Client: The target is a DUF1905 domain-containing protein: MMELQQVVIPKITVSKMRKKSGELYYTYLPQSFTAYLEGKKWNVIATVNDKEVPLGPRSPFRHGRNLIITLPLAYKDLWESLLGKEIDLIFLKI

The starting nanobody is: QVQLQESGGGLVQAGGSLRLSCAASGYTGDIFVRAWYRQAPGKEREFVAAILRSGTTFYADSVKGRFTISRDNAKNTVYLQMNSLKPEDTAVYYCAALGLVSGENSNYWGQGTQVTVSS

Structure prediction before any mutation:
Amino acid sequence: MMELQQVVIPKITVSKMRKKSGELYYTYLPQSFTAYLEGKKWNVIATVNDKEVPLGPRSPFRHGRNLIITLPLAYKDLWESLLGKEIDLIFLKI
Amino acid sequence: QVQLQESGGGLVQAGGSLRLSCAASGYTGDIFVRAWYRQAPGKEREFVAAILRSGTTFYADSVKGRFTISRDNAKNTVYLQMNSLKPEDTAVYYCAALGLVSGENSNYWGQGTQVTVSS
Repeated sequence: MMELQQVVIPKITVSKMRKKSGELYYTYLPQSFTAYLEGKKWNVIATVNDKEVPLGPRSPFRHGRNLIITLPLAYKDLWESLLGKEIDLIFLKI
Repeated sequence: QVQLQESGGGLVQAGGSLRLSCAASGYTGDIFVRAWYRQAPGKEREFVAAILRSGTTFYADSVKGRFTISRDNAKNTVYLQMNSLKPEDTAVYYCAALGLVSGENSNYWGQGTQVTVSS
């Protein structure tokens, strides 16, 4: 069975949660991609209104029953402006 | 529908150079990423380099400074210039493309070209 090396996930919602250590920005990853994405490290790029925002290397992790990927705080103001709105994420396996 | 064809593989001595080409045919307007991957016998396929629609490039740490990905949009072709080759670069090299067709994730792969680096 061939392992997924690259994928684009369109129309994924930007969310925020508040933790004791501060704010966490993230997206839930669709269940259909969980088996392909979990347990691997990816170069991740967000596409926002056709502009590419490299997020750097990231690994998805479990939060409850869901797989999520975090969005780097270096772009905090961007994520705040996009809360509840949709972005596309490009995943390139490392 | 996109088809990809690699060329330029071969046998080269350590320290040498090789340039791979990946010609695409069909409609490529929905392609966001053109990339190179490689697979050595008994190992998992691994990322080598990518170029985004914007021209932004990414490289695996093991090839940074030695390999350069580039493209010629007029020929619908992506290149991988490989310099300072090492025996550990020996692998089948695959070109790949990633996009959305009618909102659905679409992956395209070439059939691969062998690169063998002798010590």

Consultant: The structures and outcomes here are model predictions, so experiments might show something different.

Client: Numbering sequentially along each chain, what does V33→F in the binder's CDR1 do?

Consultant: It gives a large predicted loss. V33 rests against target I90 and L92, and the mutant cannot be placed reliably. The ring is probably too bulky for that spot.

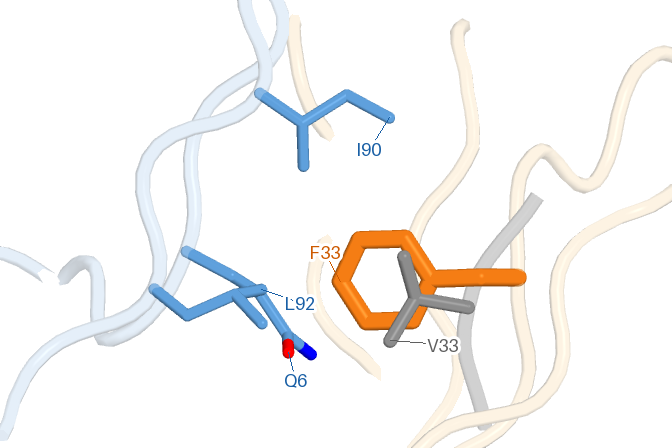
V33→F, with the old side chain gray, the new one orange, and target Q6, I90 and L92 blue. Here and below, any dashes link polar atoms that lie close in one sampled model; the description keeps to bonds found in a majority of the models.

Client: And L52→Y in CDR2?

Consultant: A predicted loss. Tyrosine keeps leucine's contacts with target I45 and E52 and adds I90. Other contacts appear too, but binder Y37 loses its hydrogen bond to target Q6, and binder E44 its salt bridge to target K93. The ring may shift the whole binder.

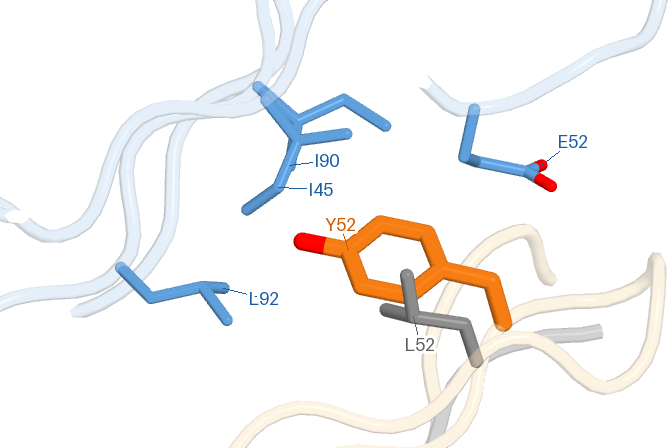
L52→Y with target I45, E52, I90 and L92.

Client: What about N105→S in CDR3?

Consultant: This is a predicted gain, and the mutant becomes the baseline. Serine gives up contact with target V7 but still touches V8 and hydrogen-bonds to its backbone. A shorter side chain may make that bond more easily.

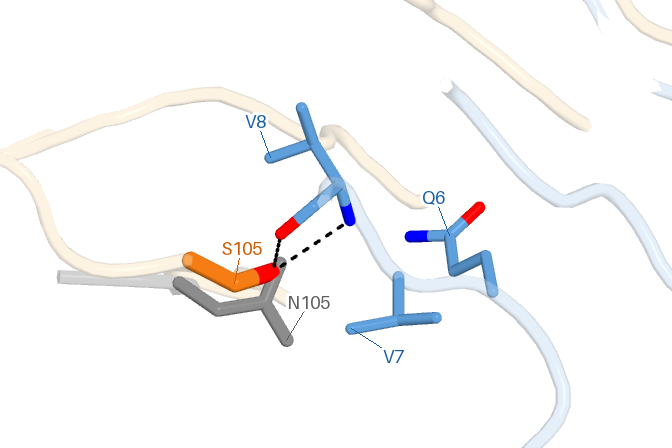
N105→S with target Q6, V7 and V8.

Client: How does A35→Q in CDR1 fare?

Consultant: The predicted loss is large. Alanine only grazes target Q6, whereas glutamine presses against it, and two hydrogen bonds disappear: binder Y37 to the target Q5 backbone, and the binder A97 backbone to Q6. That suggests crowding.

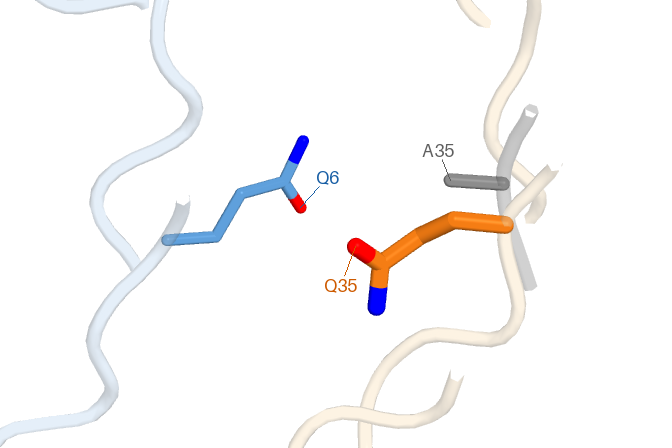
A35→Q with target Q6.

Client: Suppose F58→L in CDR2 comes with N107→S in CDR3?

Consultant: Together they bring a predicted gain, and both join the baseline. Leucine keeps the contact with target I45, serine keeps the hydrogen bond to target Q6, and binder W109 now reaches Q6 too. Neither substitution can be credited separately.

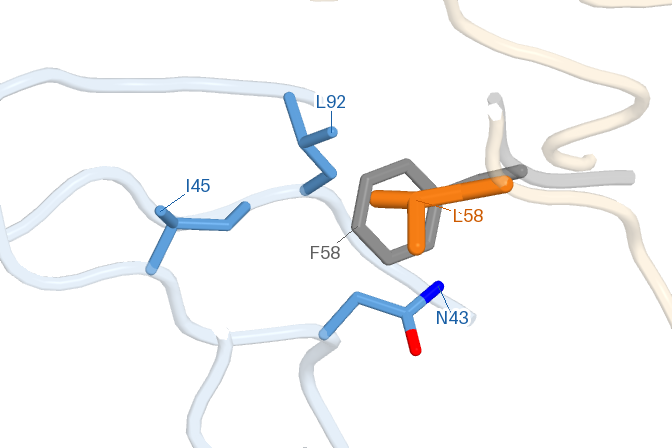
F58→L with target N43, I45 and L92.

Client: And A97→L with S107→D, both in CDR3?

Consultant: That pair produces a large predicted loss. Both original residues hydrogen-bond to target Q6, A97 through its backbone, and the mutant has no dependable binding arrangement. Added bulk, added charge or both could be responsible.

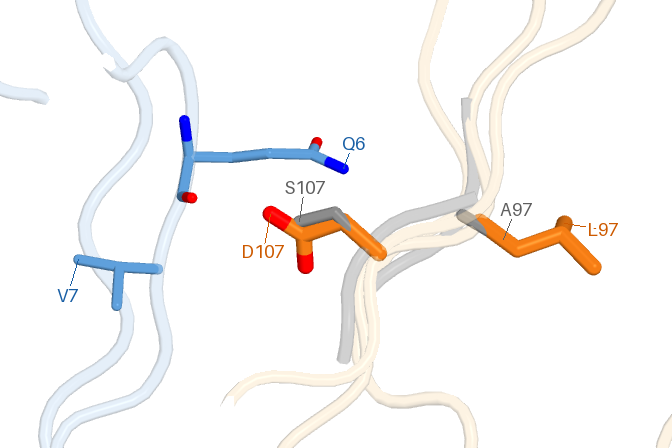
A97→L and S107→D laid onto the earlier pose, with target Q6 and V7.

Client: What happens with R53→H in CDR2?

Consultant: It comes out as a predicted loss. Either residue hydrogen-bonds to target E52 through its own backbone, so the contacts don't explain the difference.

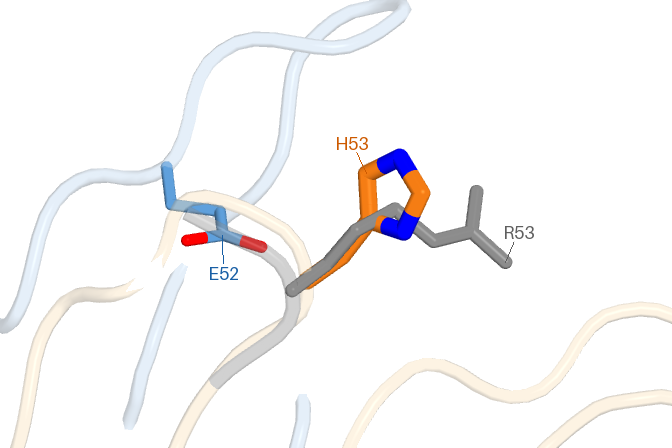
R53→H with target E52.

Client: And S106→K in CDR3?

Consultant: Predicted binding is essentially unchanged, so the baseline keeps serine. Neither residue makes lasting contact with the target.

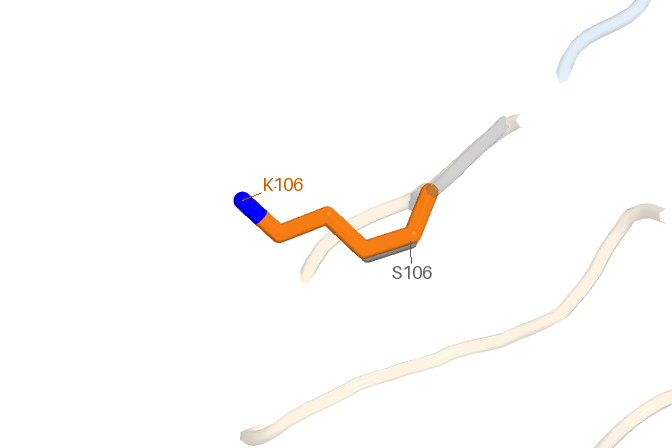
S106→K, with no target residue near enough to draw.

Client: How about L52→R in CDR2 plus S105→R in CDR3?

Consultant: A large predicted loss follows. In the baseline, L52 lies against target I45 and E52, while S105 bonds to the target V8 backbone. The mutant finds no convincing placement. Long, charged side chains may suit these sites poorly, but their effects can't be separated.

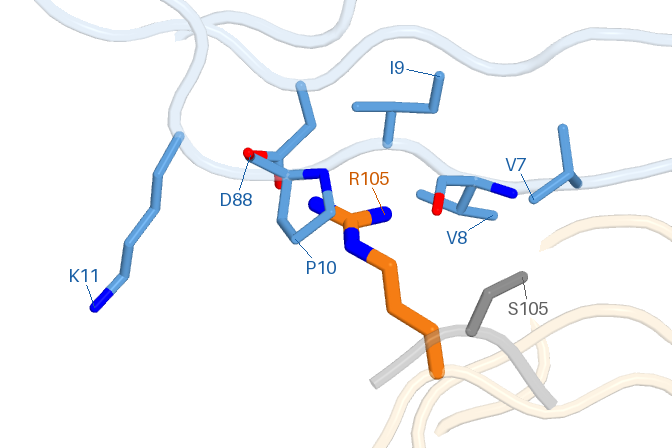
S105→R laid onto the earlier pose, with target V7 through K11 and D88.

Client: What does R53→K in CDR2 do?

Consultant: The prediction stays about level, and arginine remains. The backbone hydrogen bond to target E52 persists. Since lysine is tolerated and histidine less so, a flexible, positive side chain may suit the neighborhood of that glutamate.

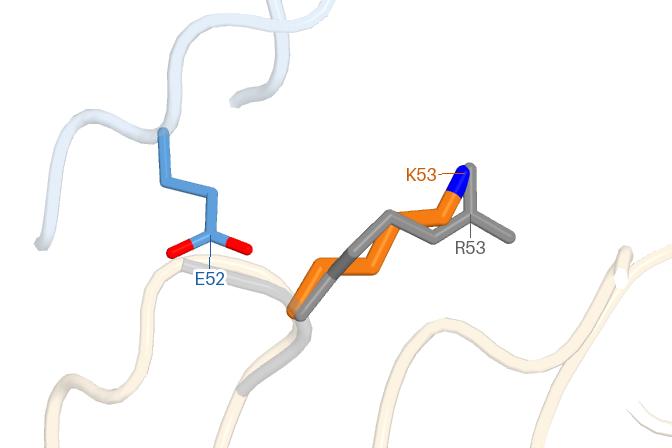
R53→K with target E52.

Client: And G99→W in CDR3?

Consultant: That is a predicted loss. Like glycine, tryptophan only brushes target V8, though binder S107 gains some packing against target Q6. The contacts offer no clear cause; perhaps the loop needs glycine's flexibility.

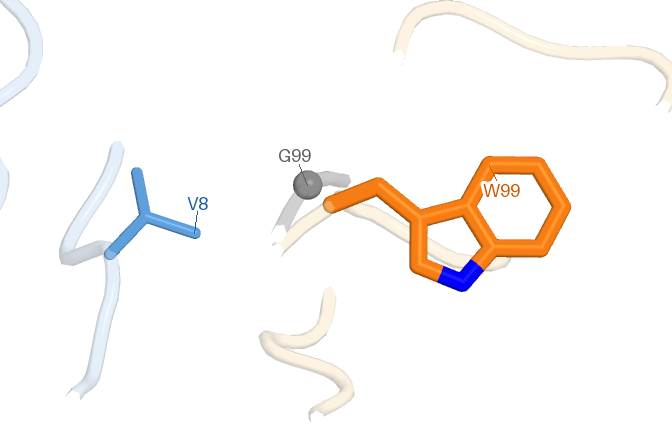
G99→W with target V8.

Client: What about F32→M in CDR1 with L58→W in CDR2?

Consultant: There is little predicted change, and neither is kept. Methionine holds phenylalanine's contacts with target V8 and I90 and adds T47. Position 58 trades target I45 for P54.

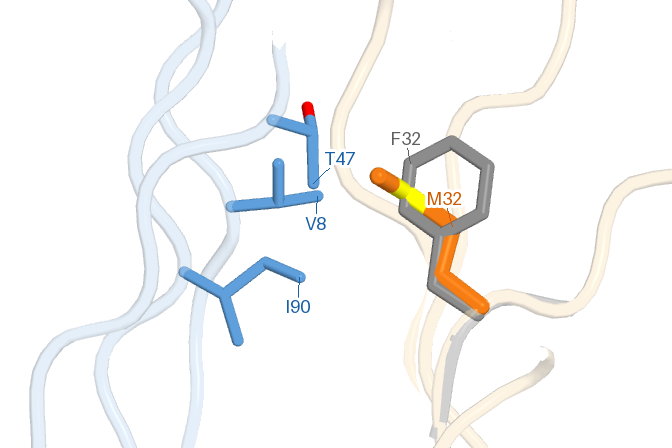
F32→M with target V8, T47 and I90.

Client: And L58→W alone?

Consultant: By itself it gives a predicted loss. Tryptophan again leaves target I45, this time for the polar N43, apparently sacrificing a useful hydrophobic contact. This suggests that methionine at binder position 32 offsets the cost in the double mutant.

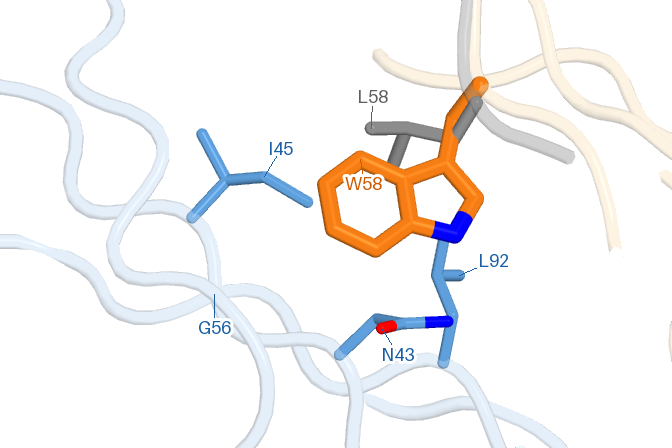
L58→W with target N43, I45, G56 and L92.

Client: How does S105→I in CDR3 turn out?

Consultant: As a large predicted loss. Isoleucine touches target V8 and P10, but has no hydroxyl to bond to the V8 backbone. Binder F32, Y37 and L100 also lose packing against target I90, Q6 and V8, respectively. Extra hydrophobic surface seems a poor exchange for that bond.

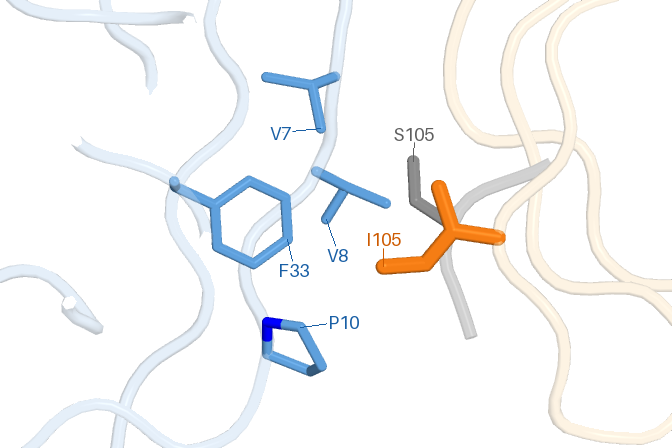
S105→I with target V7, V8, P10 and F33.

Client: And A97→T in CDR3?

Consultant: It is about neutral in the prediction, so alanine stays. The hydrogen bond to target Q6 comes from the binder's backbone and survives this modest increase in size.

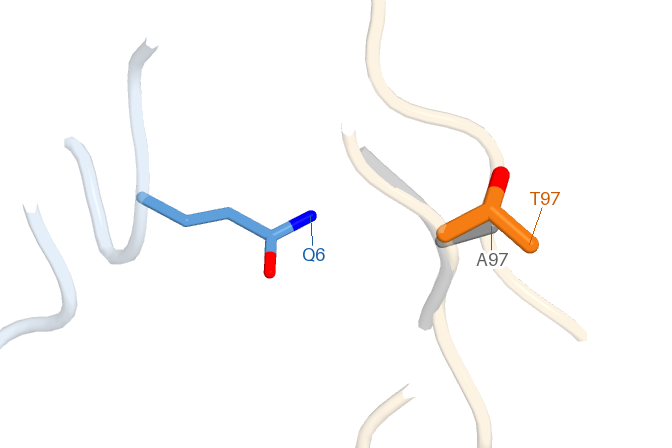
A97→T with target Q6.

Client: What about S107→I in CDR3?

Consultant: Here the predicted loss is large. Serine hydrogen-bonds to target Q6, which isoleucine's side chain cannot do, and the mutant settles into no trustworthy pose. Asparagine also makes that bond, so the site appears to prefer a neutral, polar group.

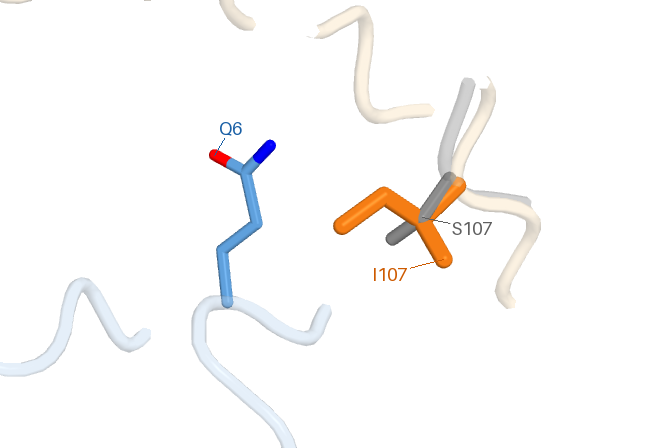
S107→I with target Q6.

Client: And F32→L in CDR1?

Consultant: It yields a predicted gain and enters the baseline. Leucine meets target V8 and I90 just as phenylalanine does, so the contacts alone don't account for it. Taken with the methionine result, it hints that a flexible, nonaromatic side chain fits better.

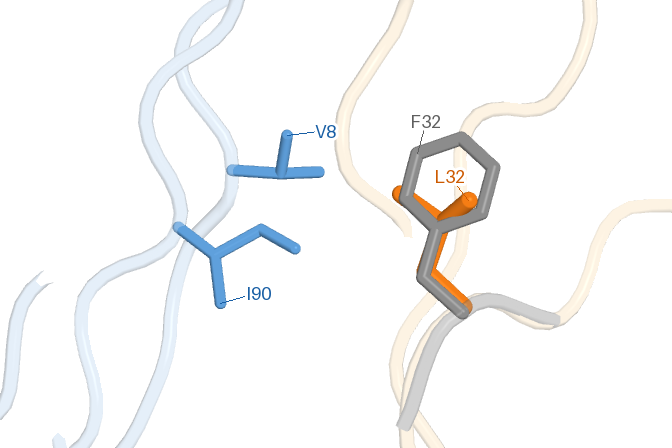
F32→L with target V8 and I90.

Client: What does L100→K in CDR3 do?

Consultant: Predicted binding hardly moves, and leucine stays. Leucine lies against target V8 and P10. Lysine keeps V8, drops P10 and forms a salt bridge with target D88, while binder L98 loses touch with V8. The new charge pair may roughly balance the lost packing.

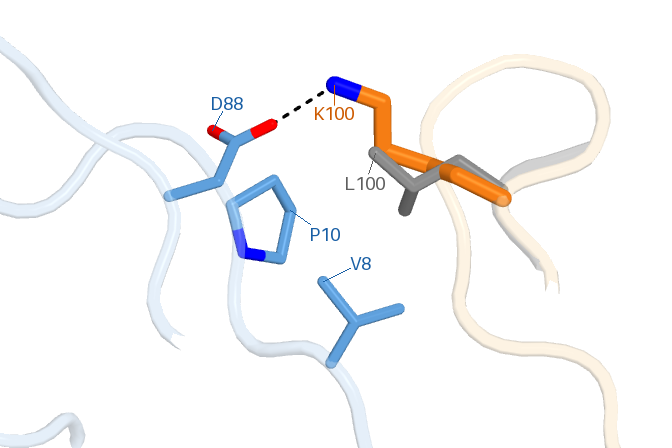
L100→K with target V8, P10 and D88.

Client: Which design is best overall?

Consultant: The one carrying F32→L, F58→L, N105→S and N107→S, a large predicted gain over the start, with a confidently modelled interface: QVQLQESGGGLVQAGGSLRLSCAASGYTGDILVRAWYRQAPGKEREFVAAILRSGTTLYADSVKGRFTISRDNAKNTVYLQMNSLKPEDTAVYYCAALGLVSGESSSYWGQGTQVTVSS

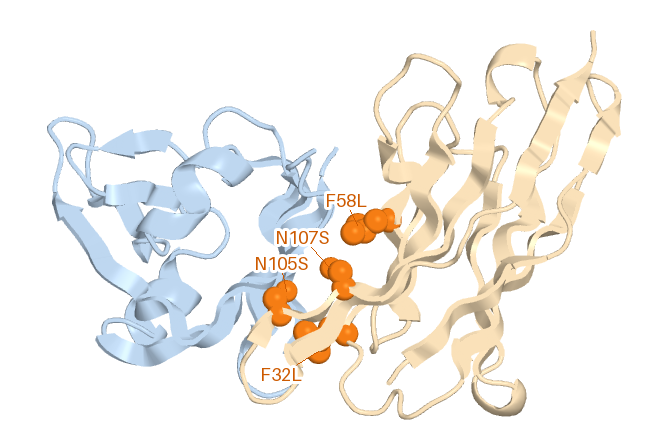
The whole final complex, with the target pale blue, the binder pale orange and the side chains that differ from the start as orange spheres.

Client: So what does this target want from a binder?

Consultant: The predictions favor hydrogen bonds along target Q5 to V8, supplied by binder Y37, the A97 backbone, and small, neutral, polar side chains at 105 and 107. Binder L98, L100 and W109 pack along the same stretch.

They also favor moderately sized aliphatic side chains against the target's hydrophobic strands: binder L32 on V8 and I90, V33 on I90 and L92, and L52 and L58 on I45. Binder R53 and S54 hydrogen-bond to target E52, with lysine also acceptable at 53, and binder E44 pairs with target K93.

In the binder, they argue against aromatic rings at 33 and 52, histidine at 53, tryptophan at 58 or 99, glutamine's bulk at 35, and isoleucine in place of serine at 105 or 107. Preserving the existing hydrogen bonds appears to matter more than adding contacts with larger side chains.